Editing a nanobody against a DnaA C-terminal domain-containing protein

An asparagine sits on a helix of the target, a chromosomal replication initiator DnaA C-terminal domain-containing protein, offering its polar amide between a leucine and a valine. The binder is a nanobody that lies against this helix. All structures and binding effects here are computed predictions, not measurements.

The target sequence is MITAKFRTPRQNLLKRKPLFVDQDIINNLVSKVSKACNIDAKLITKKGRYRPQVLARNMCFYILHVHYKQKAAQIAPYFHRDRTTVLHGINTFVNDVEVVPFYMEQYTEVRSKIKIPKLYSENY

The starting nanobody is QVQLQESGGGLVQAGGSLRLSCAASGNSIDDYYVGWYRQAPGKEREFVAGILSDSTNYADSVKGRFTISRDNAKNTVYLQMNSLKPEDTAVYYCAALDLEEFKWYWGQGTQVTVSS

Structure prediction before any mutation:
Amino acid sequence: MITAKFRTPRQNLLKRKPLFVDQDIINNLVSKVSKACNIDAKLITKKGRYRPQVLARNMCFYILHVHYKQKAAQIAPYFHRDRTTVLHGINTFVNDVEVVPFYMEQYTEVRSKIKIPKLYSENY
Amino acid sequence: QVQLQESGGGLVQAGGSLRLSCAASGNSIDDYYVGWYRQAPGKEREFVAGILSDSTNYADSVKGRFTISRDNAKNTVYLQMNSLKPEDTAVYYCAALDLEEFKWYWGQGTQVTVSS
């Protein structure tokens, strides 16, 4: 039995601000996911339900939401989706990486190559 | 860190219903992914249902019969299990995922037994 230290949800609100995200950051992330998942980058942003395309797109949603602190509504336009679809994709991604170790390996590779800059308020 | 305690398990006849509860302490579950998993004797643990914000997801084997829900005021996640079958017999675990650290916190499990 392991007891971890308590923390508040989202850590201290004064220290956790959304990172700036623009099309260049989206393109860079999509490129890294494309390489890790061995799928054409254009397929990641296109509509479609081809399983590797869906997994790669959901990985982008997860990373943007969790690590870049973007709300689902802010993510959705970059992928021509709505908020509900993005949230469902993140939900599905969590389950997929829990069930399939190869998908966790792909995510870990992408995660290791992302450089997430500190928020200005955290460096002040 | 969050601590989870499952309750509501028991013996029920096939076709019956049962509601499991997963009470969280030590942290609010509002920002966690919360899932129910189950493990029957001699089998691997399998996903049952998960909830993130207002998005829910279900295993095909329980879709339409089970409903996951969350009550943030009580810091509790529920699994309503209807039309139970003997195949649903298992220990049911509640699990919460800290999305940033990708770290799982597990409850102790509650036994559900569905008799023929």
């Amino acid at each position: 039995m392991i007891t971890a230290k308590f923390r508040t949800p989202r850590q201290n609100l004064l220290k956790r601000k959304p990172l700036f995200v623009d099309q260049d950051i989206i393109n860079n992330l999509v490129s890294k996911v494309s390489k890790a998942c061995n799928i054409d980058a254009k397929l990641i942003t296109k509509k479609g339900r081809y399983r590797p395309q869906v997994l790669a797109r959901n990985m982008c949603f997860y990373i943007l939401h969790v690590h870049y602190k973007q709300k689902a509504a802010q993510i959705a336009p970059y992928f021509h989706r709505d908020r509900t679809t993005v949230l469902h994709g993140i939900n599905t991604f969590v389950n997929d990486v829990e069930v399939v170790p190869f998908y966790m390996e792909q995510y870990t590779e992408v995660r290791s190559k992302i450089k997430i800059p500190k928020l200005y308020s955290e460096n002040y | 860190q969050v601590q989870l305690q499952e309750s509501g398990g028991g013996l029920v006849q096939a076709g019956g219903s049962l509601r499991l509860s997963c009470a969280a302490s030590g942290n609010s579950i509002d920002d966690y992914y919360v899932g129910w998993y189950r493990q029957a004797p001699g089998k691997e643990r399998e996903f049952v249902a998960g909830i993130l914000s207002d998005s829910t997801n279900y295993a095909d084997s329980v879709k339409g019969r089970f409903t996951i829900s969350r009550d943030n005021a009580k810091n509790t996640v529920y699994l309503q299990m209807n039309s139970l079958k003997p195949e649903d017999t298992a220990v049911y675990y509640c699990a919460a995922l800290d999305l940033e650290e990708f770290k799982w916190y597990w409850g102790q499990g509650t036994q559900v037994t569905v008799s023929s």

Numbering runs sequentially along each chain, not by an antibody scheme. That asparagine is target N91, and the leucine and valine are L87 and V94. Each mutant carries one binder edit and is compared with the working design, the best so far, which changes only when an edit is kept.

Q: Is E100W, in CDR3, worth pursuing for binding?

A: No, it is predicted to bind far worse. Binder E100 forms salt bridges with target R16 and K69 and rests against V66. Tryptophan has no charge to offer those basic residues and is much bulkier. The mutant has no reliable pose, so either difference could be responsible.

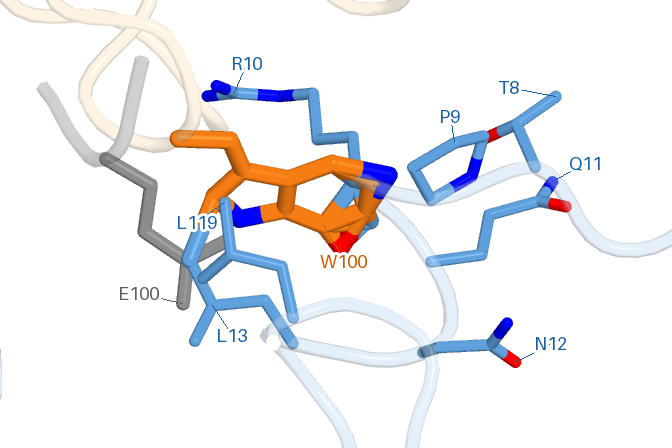
E100W is shown with target R10, L13 and L119, with the old side chain gray, the new one orange and target residues blue. Here and below, any dashes link polar atoms that lie close in one sampled model; the text counts only contacts that most of the models share.

Q: Where does D54V, in CDR2, belong: stronger binder, weaker binder, or no change?

A: No real change is predicted. Binder D54 forms a salt bridge with target R83, whereas valine makes no lasting contact, and the pose shifts. That bridge appears to be dispensable.

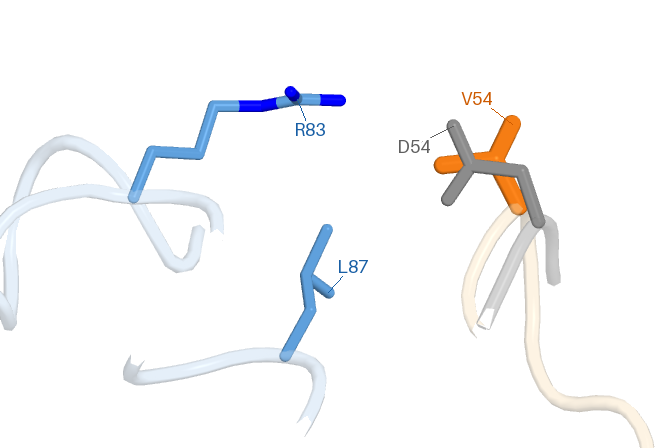
D54V is shown with target R83 and L87.

Q: Should I prioritize N57D, in CDR2, when choosing which binders to make?

A: No, predicted binding falls sharply. Binder N57 only grazes target H88, N91 and T92, yet with aspartate no dependable pose emerges. The two side chains are nearly the same size, so the likely trouble is the new negative charge or the loss of a hydrogen-bond donor.

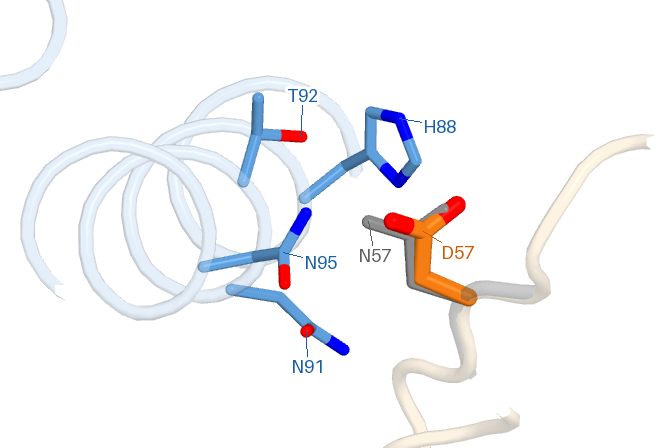
N57D is laid onto the earlier design's pose, with target H88, N91 and T92.

Q: Is the CDR2 mutant D54W worth pursuing?

A: No, it is expected to bind worse. The salt bridge from binder D54 to target R83 goes, and the pose becomes uncertain. Valine gives up the same bridge at no evident cost, which points to the large ring as the problem.

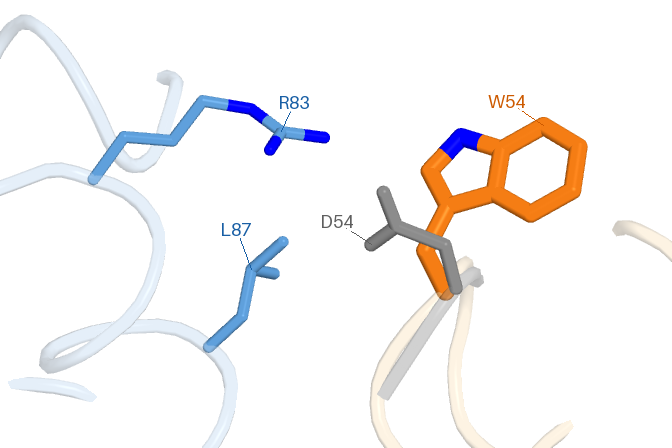
D54W is laid onto the earlier design's pose, with target R83 and L87.

Q: Does F102L, in CDR3, make a stronger binder, a weaker one, or neither?

A: A much weaker one, by prediction. Binder F102 nestles against target Y62, V97 and M104, and the leucine mutant finds no convincing pose. Leucine is also hydrophobic, so this patch probably needs the reach and flat face of the ring.

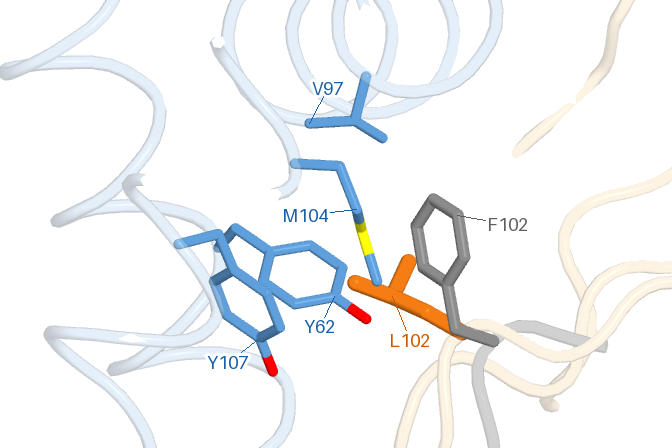
F102L is shown with target Y62, V97 and M104.

Q: Should G50N, in CDR2, get priority?

A: No, computed binding drops steeply. Binder G50 just brushes target N91, and with asparagine the binder cannot be placed with confidence. Two amides could in principle hydrogen-bond, but there may be no room here for a side chain.

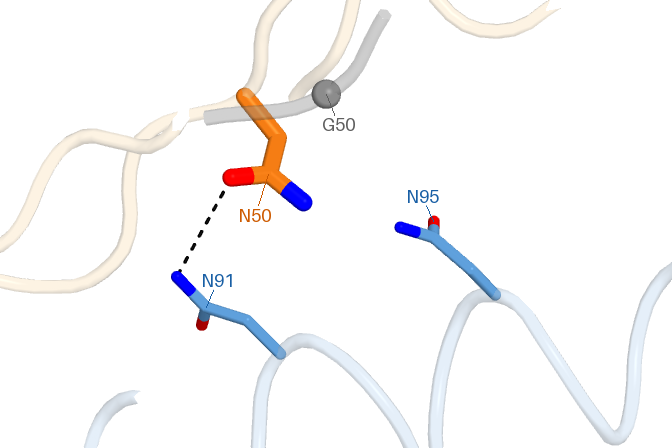
G50N is shown with target N91 and N95.

Q: Is S53E, in CDR2, worth pursuing for binding?

A: Yes, it is predicted to bind better, and the edit is kept. Binder S53 scarcely reaches target R83 and L87, while the longer glutamate lies against L87. The pose shifts, and binder Y33 gains contact with target N91. No salt bridge to R83 appears, so the benefit may come from glutamate's carbon stem and the adjusted fit.

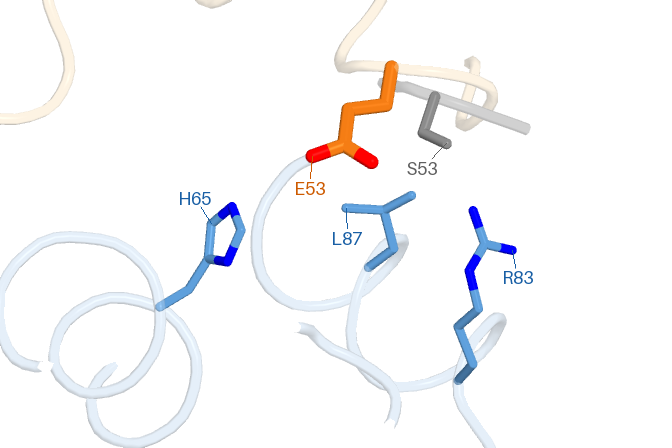
S53E is shown with target H65, R83 and L87.

Q: Which bin takes Y33F, in CDR1: stronger, weaker, or no change?

A: Weaker, and by a wide predicted margin. Binder Y33 leans on target N91 and V94, and phenylalanine does the same, so the contacts do not explain the loss. Only the hydroxyl is removed, hinting that a polar group on this ring matters.

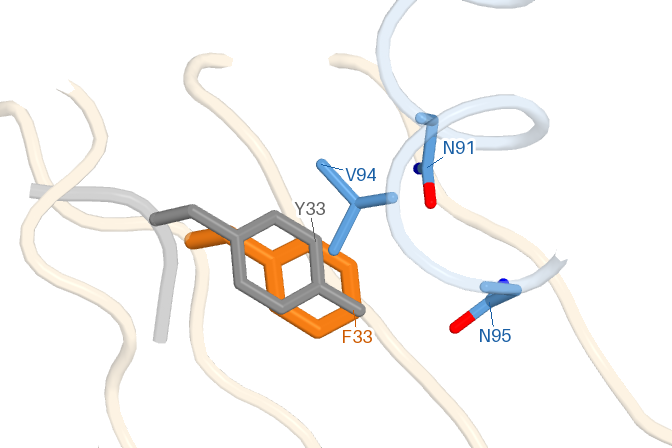
Y33F is shown with target N91, V94 and N95.

Q: Should I prioritize G50L, in CDR2?

A: No, predicted binding falls a long way. Glycine's light touch on target N91 gives way to a mutant with no trustworthy pose. A polar and a hydrophobic side chain now fare equally badly, suggesting that this position needs glycine's small size or its backbone freedom.

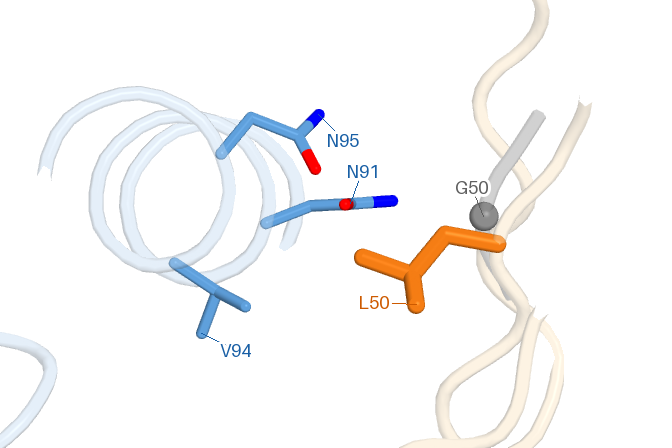
G50L is shown with target N91, V94 and N95.

Q: Is the CDR3 mutant E100Y worth pursuing?

A: No, it is modelled to bind worse. In the working design, binder E100 pairs with target K69. Tyrosine trades that salt bridge for packing against target L13, H67 and L119 and a hydrogen bond to R111, while binder Y32 and D98 both reach target R10. The new contacts apparently do not repay the lost charge, a reading that also fits E100W.

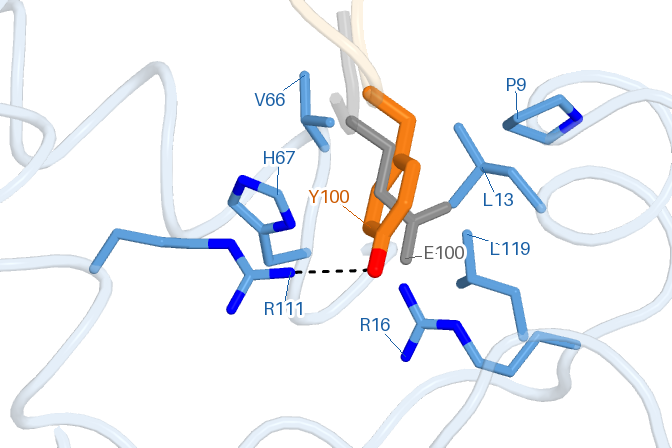
E100Y is shown with target L13, H67, R111 and L119.

Q: Does D54F, in CDR2, sort as stronger, weaker, or unchanged?

A: Much weaker, the prediction says. Binder D54 loses its salt bridge to target R83, and phenylalanine only skims L87 in return. As with tryptophan, a bulky aromatic seems a poor fit in this part of the loop.

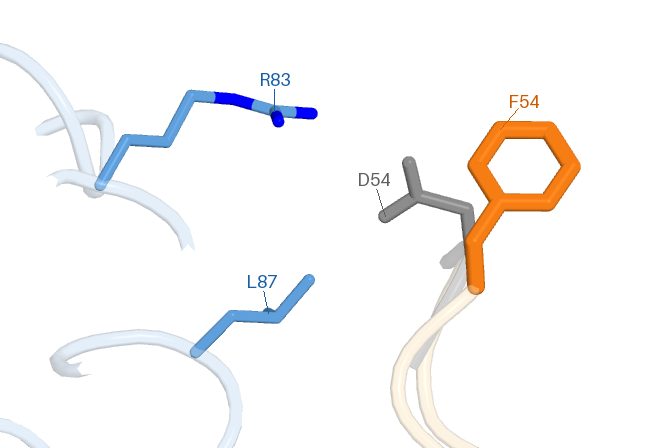
D54F is shown with target R83 and L87.

Q: Does L97V, in CDR3, deserve priority?

A: No, predicted binding falls. Leucine and valine both sit against target V94. The mutant even adds a hydrogen bond from binder Y37 to target N95 and contact between binder F102 and target F93, so the contacts leave the decline unexplained. Valine's branching next to the backbone may suit the loop less well.

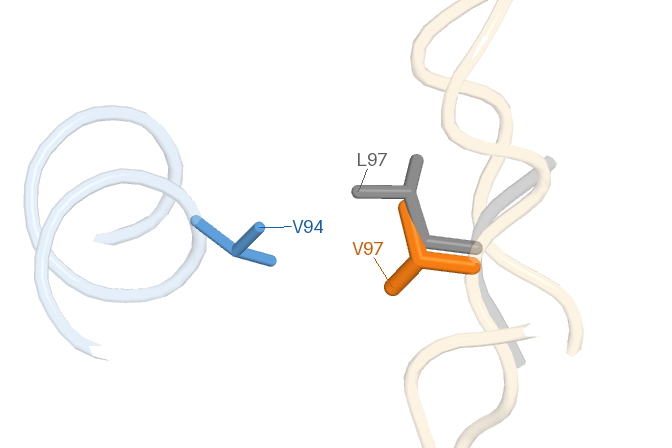
L97V is shown with target V94.

Q: Is Y33W, in CDR1, worth pursuing for binding?

A: Yes, it is expected to bind better, and it joins S53E in the working design. Tryptophan retains tyrosine's packing on target N91 and V94 and adds a hydrogen bond to N91. Taken with Y33F, this suggests that the spot favors an aromatic ring bearing a hydrogen-bond donor.

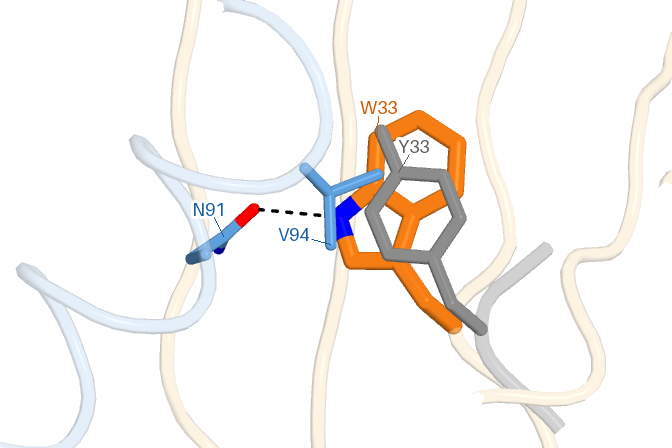
Y33W is shown with target N91 and V94.

Q: Where does L97N, in CDR3, belong: stronger, weaker, or no change?

A: Stronger, by prediction, so the working design now carries Y33W/S53E/L97N. Asparagine meets target V94 just as leucine does. Elsewhere, binder W33 gains a hydrogen bond to the backbone of target N91 and binder F102 reaches V94, while binder Y37 loses contact with target E98. The benefit may be indirect, with neighboring rings settling better. Asparagine, like leucine and unlike valine, branches one carbon farther from the backbone.

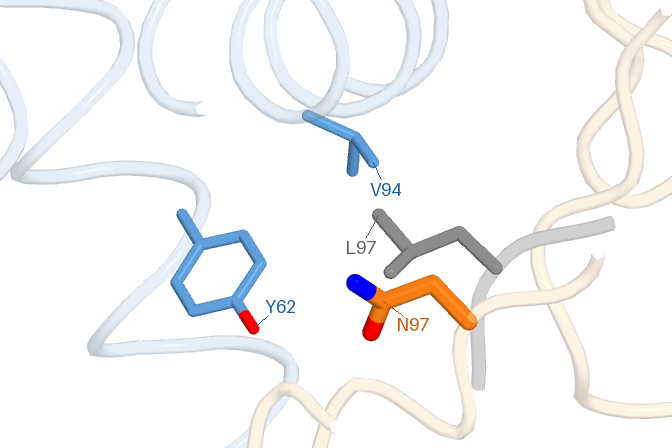
L97N is shown with target Y62 and V94.

Q: Should I prioritize S55V, in CDR2?

A: No, computed binding drops sharply. Binder S55 touches target L87 and hydrogen-bonds to N91 through both its backbone and its side chain. Valine keeps the backbone bond and the L87 contact and adds packing on target H88, but it has no hydroxyl. The lost side-chain bond to N91 is the likeliest cause.

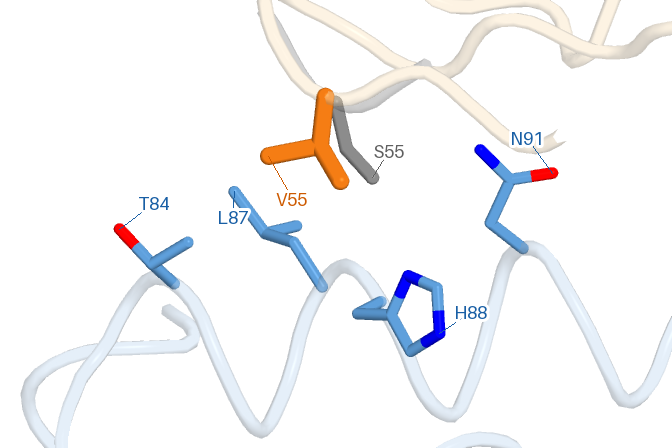
S55V is shown with target L87, H88 and N91.

Q: Is the CDR2 mutant D54G worth pursuing?

A: Not for binding, which is predicted to stay about the same, so D54 remains. Glycine gives up the salt bridge to target R83 and hardly meets L87. This echoes valine: avoiding a large ring seems to matter more here than keeping the charge.

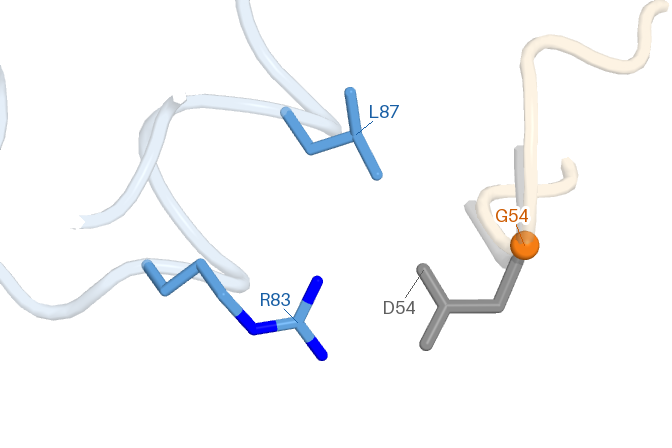
D54G is shown with target R83 and L87.

Q: Does E101D, in CDR3, bind more strongly, more weakly, or about the same?

A: About the same, by prediction, and E101 stays. Binder E101 makes only glancing contact with target R111, and the shorter aspartate holds no steady contact. The charge is preserved, and there is probably little to lose.

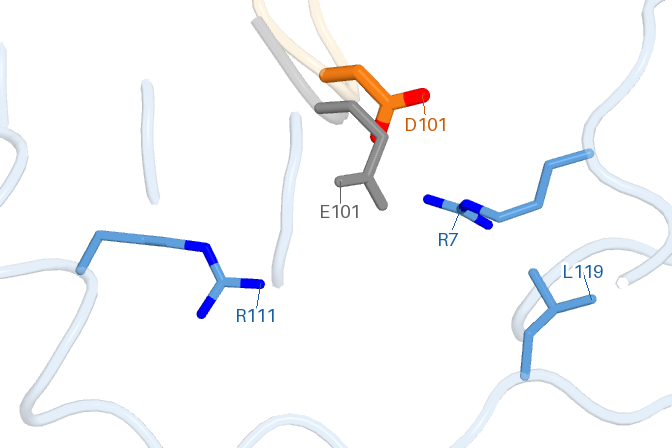
E101D is shown with target R7, R111 and L119.

The best design overall is Y33W/S53E/L97N, which has a confidently modelled interface and is predicted to bind far better than the starting nanobody.

Its sequence is QVQLQESGGGLVQAGGSLRLSCAASGNSIDDYWVGWYRQAPGKEREFVAGILEDSTNYADSVKGRFTISRDNAKNTVYLQMNSLKPEDTAVYYCAANDLEEFKWYWGQGTQVTVSS

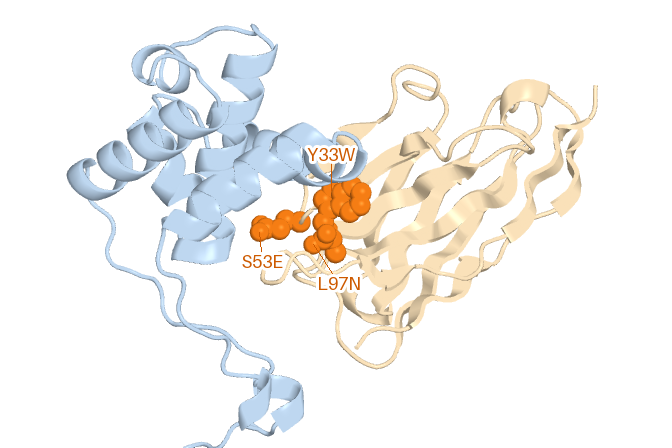
The whole final complex is shown with the target pale blue, the binder pale orange and the side chains that differ from the start as orange spheres.

Around target N91, the predictions favor close-fitting hydrogen-bond partners: a donor-bearing aromatic at binder position 33, with tryptophan the best tried, serine at 55 and glycine at 50. Nearby, they favor glutamate at binder 53 against target L87, and neutral asparagine at 57 against target H88.

In CDR3, they favor phenylalanine at binder 102 for the patch of target Y62, V94, V97 and M104, glutamate at 100 for target R16 and K69, and asparagine at 97 beside target V94. Binder R45 and W104 also engage target E98, and binder Y37 and F47 meet target N95, though no edit tests them.

Binder 54 tolerates valine or glycine, and 101 tolerates aspartate. The predictions argue against aromatics at binder 54 or 100, added bulk at 50, aspartate at 57, valine at 97, leucine at 102, and stripping the polar group from 33 or 55.